The target is a nitrogenase-associated protein from Gammaproteobacteria, possibly a single domain of it: MTDLVFYEKPGCIGNKQQKAILRRLGVSLEVRDILSENWTAESLRSFFGNKAVPAWFNESAPQVKSGEINTDHLNETEALRLMVDQPILIKRPLMIYQSLKQSGFTVGPVLDYLGVNLNDGQKVETCPMSDQPCETVP

The starting binder is a 117-residue nanobody: QWQLVESGGGLVQAGGSLRLSCTASGFAVSKHTMGWYRQTAGNEREWVAFIYVGRKTSYADSVKGRFTISRDNAKNTVYLQMNSLKPEDTAVYYCAAWDQRTIEFSWGQGTPVTVSS

Folding the sequences together gives this model.
């Protein structure tokens, strides 16, 4: 059985809960640290699919919350460059399963393939303190 | 209210076969990950098999090649075909449905299976 590659921020409670859901559903995980990966624009781009650039960003990152980075004004090239420089900006988790790729723990190619449907009021995709462990409330 | 009702358990000789059924009400089996677990006295429930929304299946190593999970959407029913049964397969078998709204499994009452040598 092929592992699901799961890029997380270590210590993130939201990512911990997401991994627990996948494991309860029989999915084997290969866990990686999103902050330690040698990202390139090319390696990142495929995770975002048809999403608009603002949806690629971790809303909880201090630079995004403060308005220092205005995601509405970025093109793809600018966004990817920022994310390569500062991987904390990337919306987590990044997932790979059987060549499918996805950003965020929400409706998308990976979770649809696995039958993990979290649309009805469940929020397990966010970590409010991007540099600290966080909790999600279902 | 979600309900799951298992049937098809019983006594069978080693090497024999049984088919378990799990009929659901309150939701469509086609829209949720469905599975089978089993439990022996004094132990935690052990995962046996899942069938995912897109027909992909997964199995515990101990049953792979002998057990098959399937789904009949018209009957809103999930099956576990158990072949080449061994005494080690003796357990109470539980149907499980993943409820993404609560992030928990819903469980049936269980159906006992005894495999005699």

The site combines target helix residues Arg24, Leu25 and Asp112 to Leu114 with strand residue Tyr97 and loop residues Met1, Gly26, Val27 and Gly115 to Asn119. Numbering runs sequentially along each chain and follows no antibody scheme. All structures and changes in binding are computed, not measured. Each variant is compared with the baseline, the best design so far. At first this is the starting nanobody, which has no reliably modelled position on the target.

The mutation under evaluation is Thr33Ile in CDR1, and the result is a looser predicted binder than the baseline. A small hydroxyl-bearing side chain becomes larger and nonpolar, but neither design docks convincingly, so contacts cannot explain the loss.

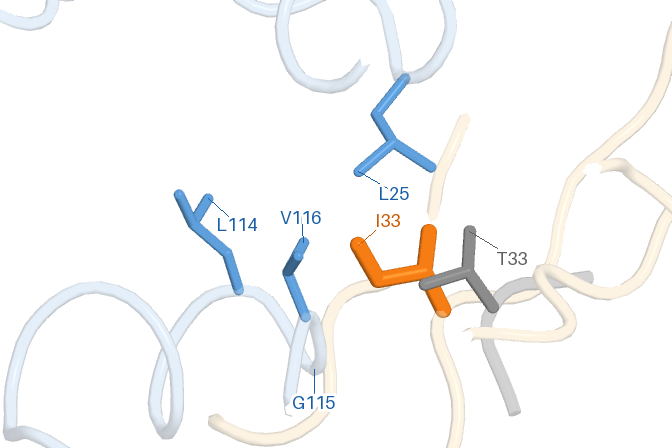
Thr33Ile is shown with the old side chain in gray, the new in orange, and target Leu25, Leu114, Gly115 and Val116 in blue. Only one of the repeated predictions is pictured each time, with dashes for its possible hydrogen bonds; the text goes by what most predictions agree on, which may be fewer bonds.

Benchmarked against the baseline, the Trp98Tyr variant ranks lower for predicted binding. This CDR3 position stays aromatic but loses ring surface. That may matter, although no dependable pose shows what either ring touches.

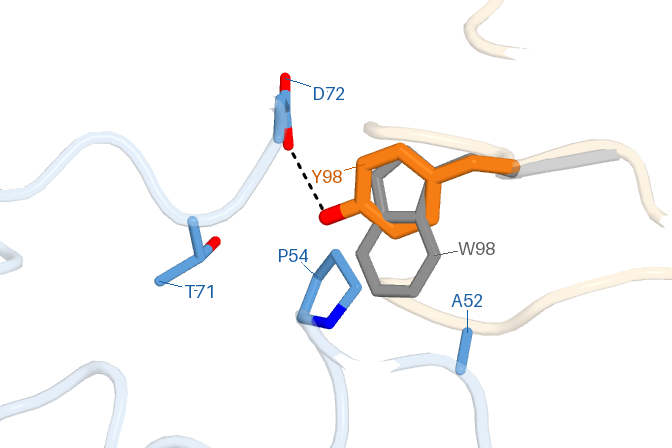
Trp98Tyr is shown near target Ala52, Pro54, Thr71 and Asp72, with the old binder overlaid on the new pose.

With Phe105Asp in CDR3, the nanobody is predicted to bind less tightly. A hydrophobic ring gives way to a carboxylate, which is costly to bury, though its surroundings here are uncertain.

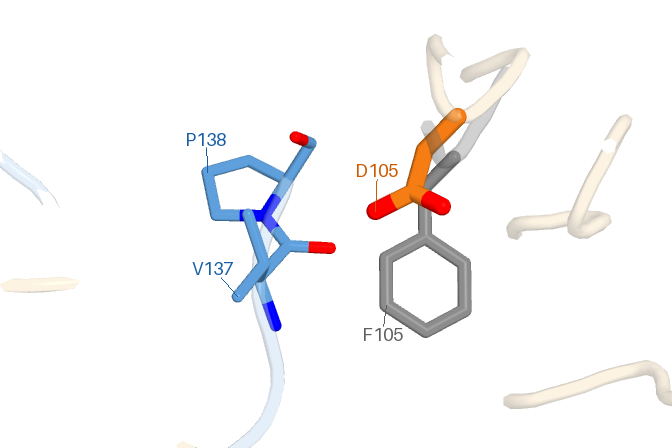
Phe105Asp is shown near target Val137 and Pro138, with the old binder overlaid on the new pose.

For the Phe105Gln variant, computed affinity declines. Glutamine is polar but neutral, so the loss of the ring may matter more than charge. The binding geometry remains unresolved.

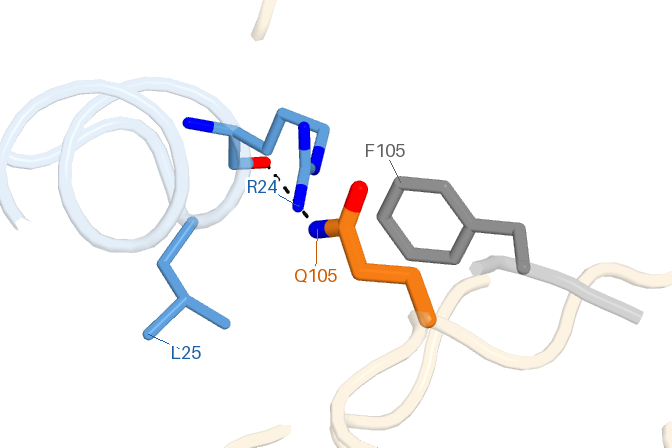
Phe105Gln is shown beside target Arg24 and Leu25.

Phe50Met in CDR2 leaves the nanobody a weaker predicted binder. Methionine preserves hydrophobicity but replaces a rigid, flat ring with a flexible chain. No trustworthy contacts are available to link this to the result.

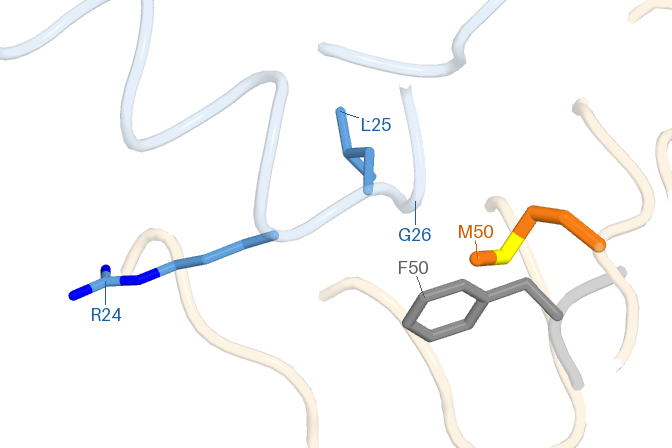
Phe50Met is shown beside target Arg24, Leu25 and Gly26.

When Thr33Asn is evaluated, the modelled binding is looser than the baseline's. Asparagine keeps this CDR1 position polar while removing threonine's branch next to the backbone. Without a settled pose, the cause stays open.

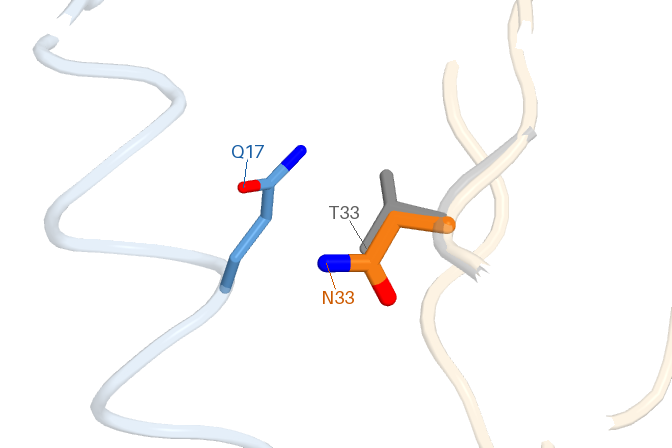
Thr33Asn is shown near target Gln17, with the old binder overlaid on the new pose.

Against the baseline, the Gln100Arg variant ranks lower for computed binding. It adds length and positive charge to CDR3, but the complex is too uncertain to show whether either is responsible.

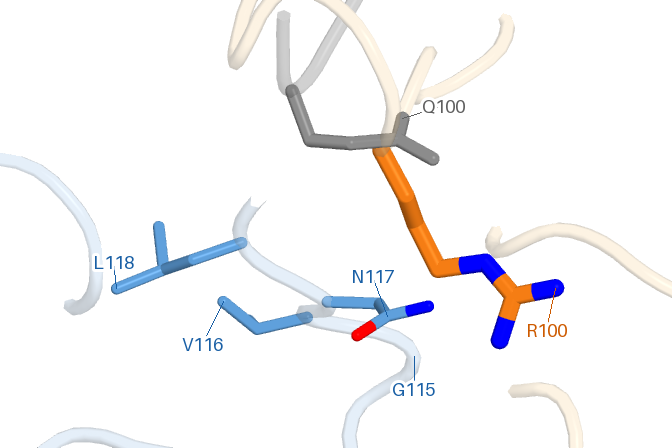
Gln100Arg is shown beside target Gly115 to Leu118.

With Ile103Ser, the nanobody is expected to bind less tightly. Serine removes hydrophobic bulk from CDR3, which could affect the loop's own shape or its fit to the target. The uncertain docking cannot distinguish these.

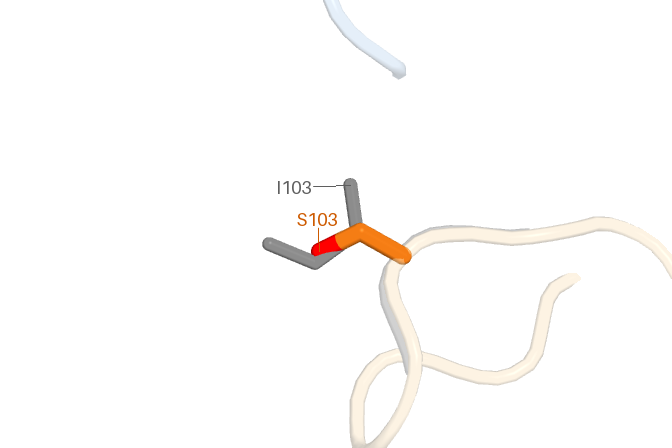
Ile103Ser is shown with the old binder overlaid on the new pose and no target residue close enough to draw.

For the Phe105Leu variant, predicted affinity falls, again without a reliable pose. Charged, polar and aliphatic replacements have now all lost to phenylalanine, suggesting that the ring's size or shape matters beyond hydrophobicity alone.

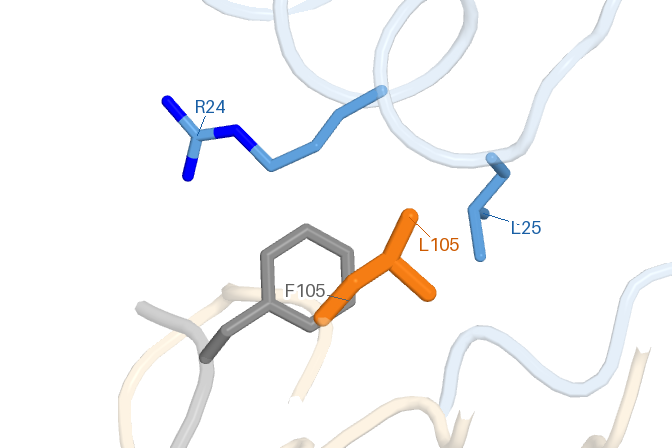
Phe105Leu is shown beside target Arg24 and Leu25.

Phe50Ile makes the nanobody a weaker binder in the model. No contacts can be assigned, but isoleucine and methionine are both nonpolar and both fall short, which hints at an aromatic preference here too. The starting design remains the baseline.

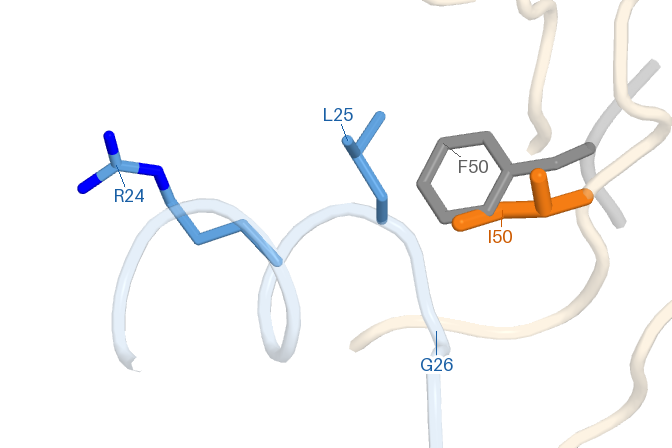
Phe50Ile is shown beside target Arg24, Leu25 and Gly26.

The mutation evaluated next is Lys56Ala in CDR2, and it yields a tighter predicted binder than the baseline. The complex now has a well-defined pose, with binder Ala56 resting against target Tyr113. A methyl group plausibly fits beside that ring where a long, charged lysine hinders close approach. Lys56Ala is carried forward into the new baseline.

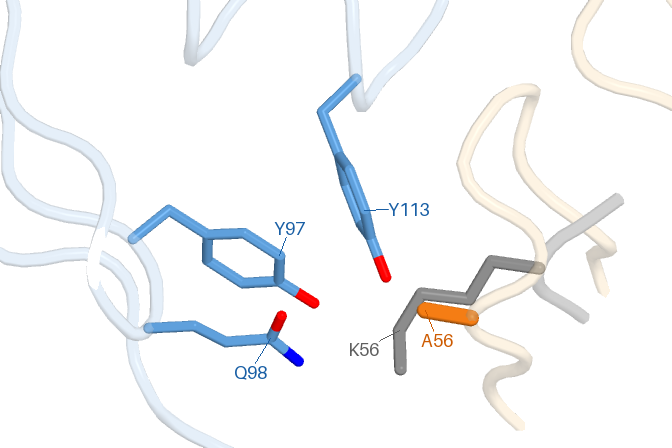
Lys56Ala is shown beside target Tyr97, Gln98 and Tyr113.

Benchmarked against this baseline, the Phe105Asp variant ranks far lower for predicted binding. Binder Phe105 lies against target Arg24 and Leu25, whereas the aspartate variant no longer docks reliably. An acid might seem a natural partner for arginine, but this patch probably rewards a broad face covering the leucine and the arginine's hydrocarbon stem.

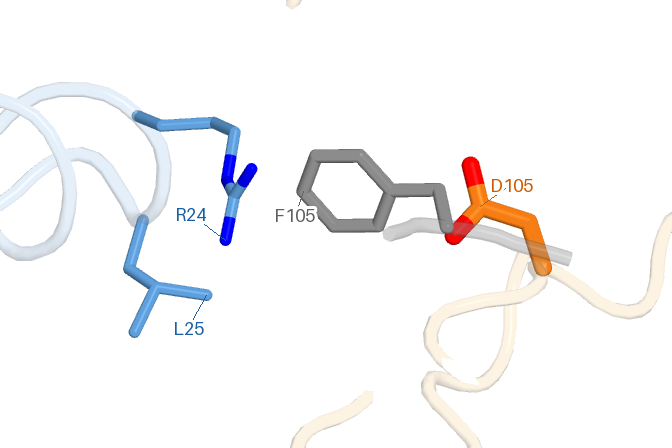
Phe105Asp is shown beside target Arg24 and Leu25.

With Tyr52Phe in CDR2, the nanobody is predicted to bind far less tightly. Binder Tyr52 nestles among target Leu25, Val27 and Leu114 and hydrogen-bonds to the Leu25 backbone. Phenylalanine lacks only the hydroxyl, yet the defined pose disappears. The hydroxyl likely anchors the ring by satisfying a polar backbone group within an otherwise hydrophobic patch. Tyr52 stays.

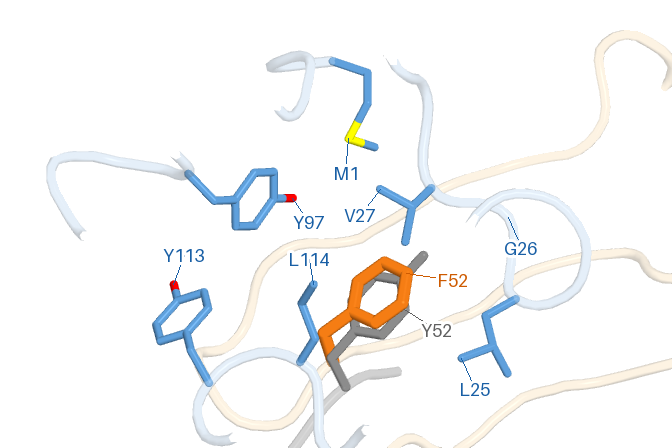
Tyr52Phe is shown among target Met1, Leu25 to Val27, Tyr97, Tyr113 and Leu114.

For the Thr33Ile variant on the Ala56 baseline, predicted affinity improves greatly. Binder Thr33 contacts target Leu25 and hydrogen-bonds to the Leu114 backbone. Isoleucine gives up that bond but packs against Leu25, Leu114 and Gly115, spanning both halves of the site. Elsewhere, binder Tyr52 gains a hydrogen bond to the target Gly26 backbone, and binder Val53 gains both packing and a backbone-to-backbone bond with target Leu114. Binder Trp98 loses its contact with target Ile21.

The added packing and better-seated CDR2 seem to outweigh these losses. Since the same mutation is unfavorable with Lys56 present, its benefit probably depends on Ala56 first allowing the nanobody to settle onto this site. Thr33Ile joins the baseline.

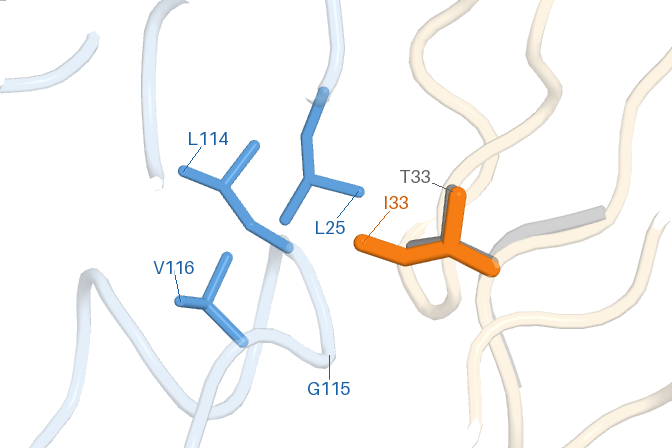
Thr33Ile is shown beside target Leu25, Leu114, Gly115 and Val116.

Thr57Pro in CDR2 leaves the nanobody a far weaker predicted binder. Binder Thr57 only grazes target Met1, so that contact hardly explains why the variant has no dependable pose. Proline removes a backbone hydrogen-bond donor and restricts the chain's geometry, which may distort the neighboring CDR2 residues. Thr57 is retained.

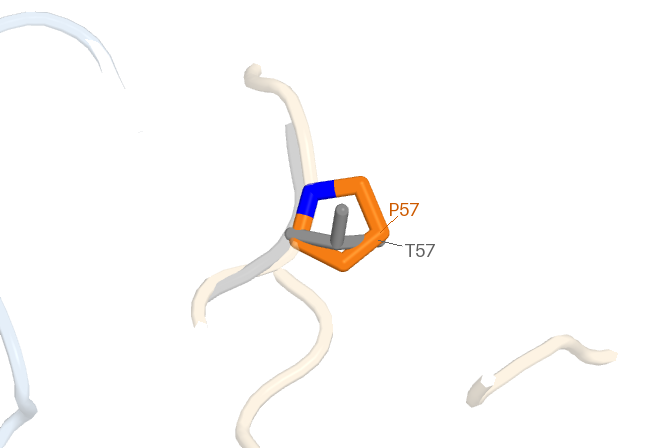
Thr57Pro is shown with the variant overlaid on the earlier design's pose and no target residue close enough to draw.

When Val53Tyr in CDR2 is evaluated, the modelled binding is far looser than the baseline's. Binder Val53 sits against target Leu114 and Gly115, with its backbone bonded to that of Leu114. With tyrosine, no convincing placement remains. The large ring probably cannot fit where the two backbones approach so closely, and the baseline keeps valine.

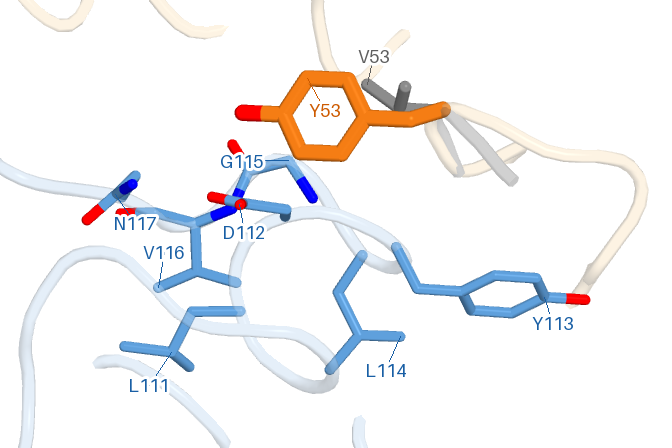
Val53Tyr is shown beside target Leu111 to Asn117, with the variant overlaid on the earlier design's pose.

Compared with the baseline, the Arg55Gly variant ranks higher for predicted binding. Arginine and glycine alike only brush target Tyr113 from this CDR2 position, but the backbone of neighboring binder Ala56 gains a hydrogen bond to that tyrosine. The benefit therefore looks indirect: glycine tolerates backbone angles that other residues disfavor and may let the turn adjust. Arg55Gly is kept.

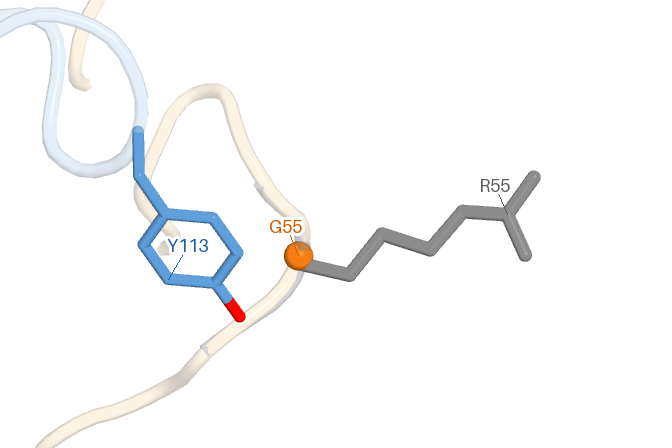
Arg55Gly is shown beside target Tyr113, with the old binder overlaid on the new pose.

The best design overall combines Thr33Ile, Arg55Gly and Lys56Ala, has a confidently modelled interface, and is predicted to bind far better than the start: QWQLVESGGGLVQAGGSLRLSCTASGFAVSKHIMGWYRQTAGNEREWVAFIYVGGATSYADSVKGRFTISRDNAKNTVYLQMNSLKPEDTAVYYCAAWDQRTIEFSWGQGTPVTVSS

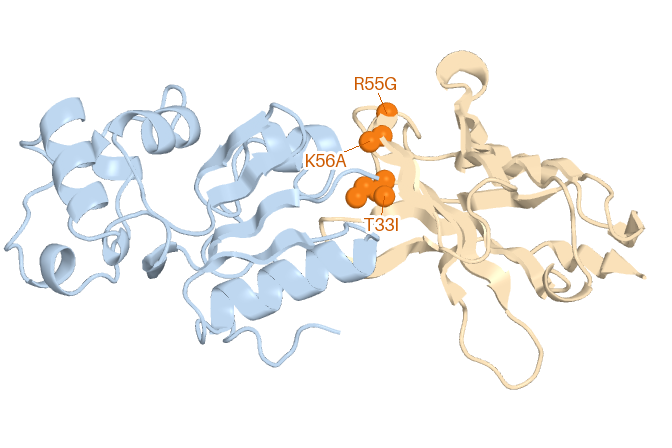
The whole final complex is shown with the target in pale blue, the binder in pale orange, and the side chains that differ from the start as orange spheres.

The predictions favor a binder that covers target Leu25 and Leu114 with nonpolar side chains while CDR2 hydrogen-bonds to the adjacent backbone. Binder position 52 calls for tyrosine, which packs against target Met1, Val27 and Leu114 and bonds to the backbones of Leu25 and Gly26. The turn that follows does best with compact residues. Binder Val53 makes backbone bonds to target Tyr113 and Leu114, and binder Gly54 and Ala56 also bond to Tyr113. Glycine is preferred to arginine at binder position 55, and alanine at 56 fits against target Tyr97 and Tyr113. With that alanine in place, isoleucine at binder position 33 bridges the two target leucines.

Around this core, the predictions favor keeping the binder's aromatic residues: Phe50 against target Leu25 and Gly26, and Trp98 and Phe105 against target Arg24 and Leu25. Binder Gln100 meets target Asn117 and Leu118. Binder Trp47 and Ser58 touch target Gly26 and Met1 respectively, although neither position is tested. The largest predicted penalties come from removing the hydroxyl at binder position 52, or placing a bulky ring at 53, proline at 57 or an acid at 105. Substitutions tried only on the poorly docked start are weaker evidence, since Thr33Ile shows that a mutation's predicted effect can reverse after a change elsewhere in the interface.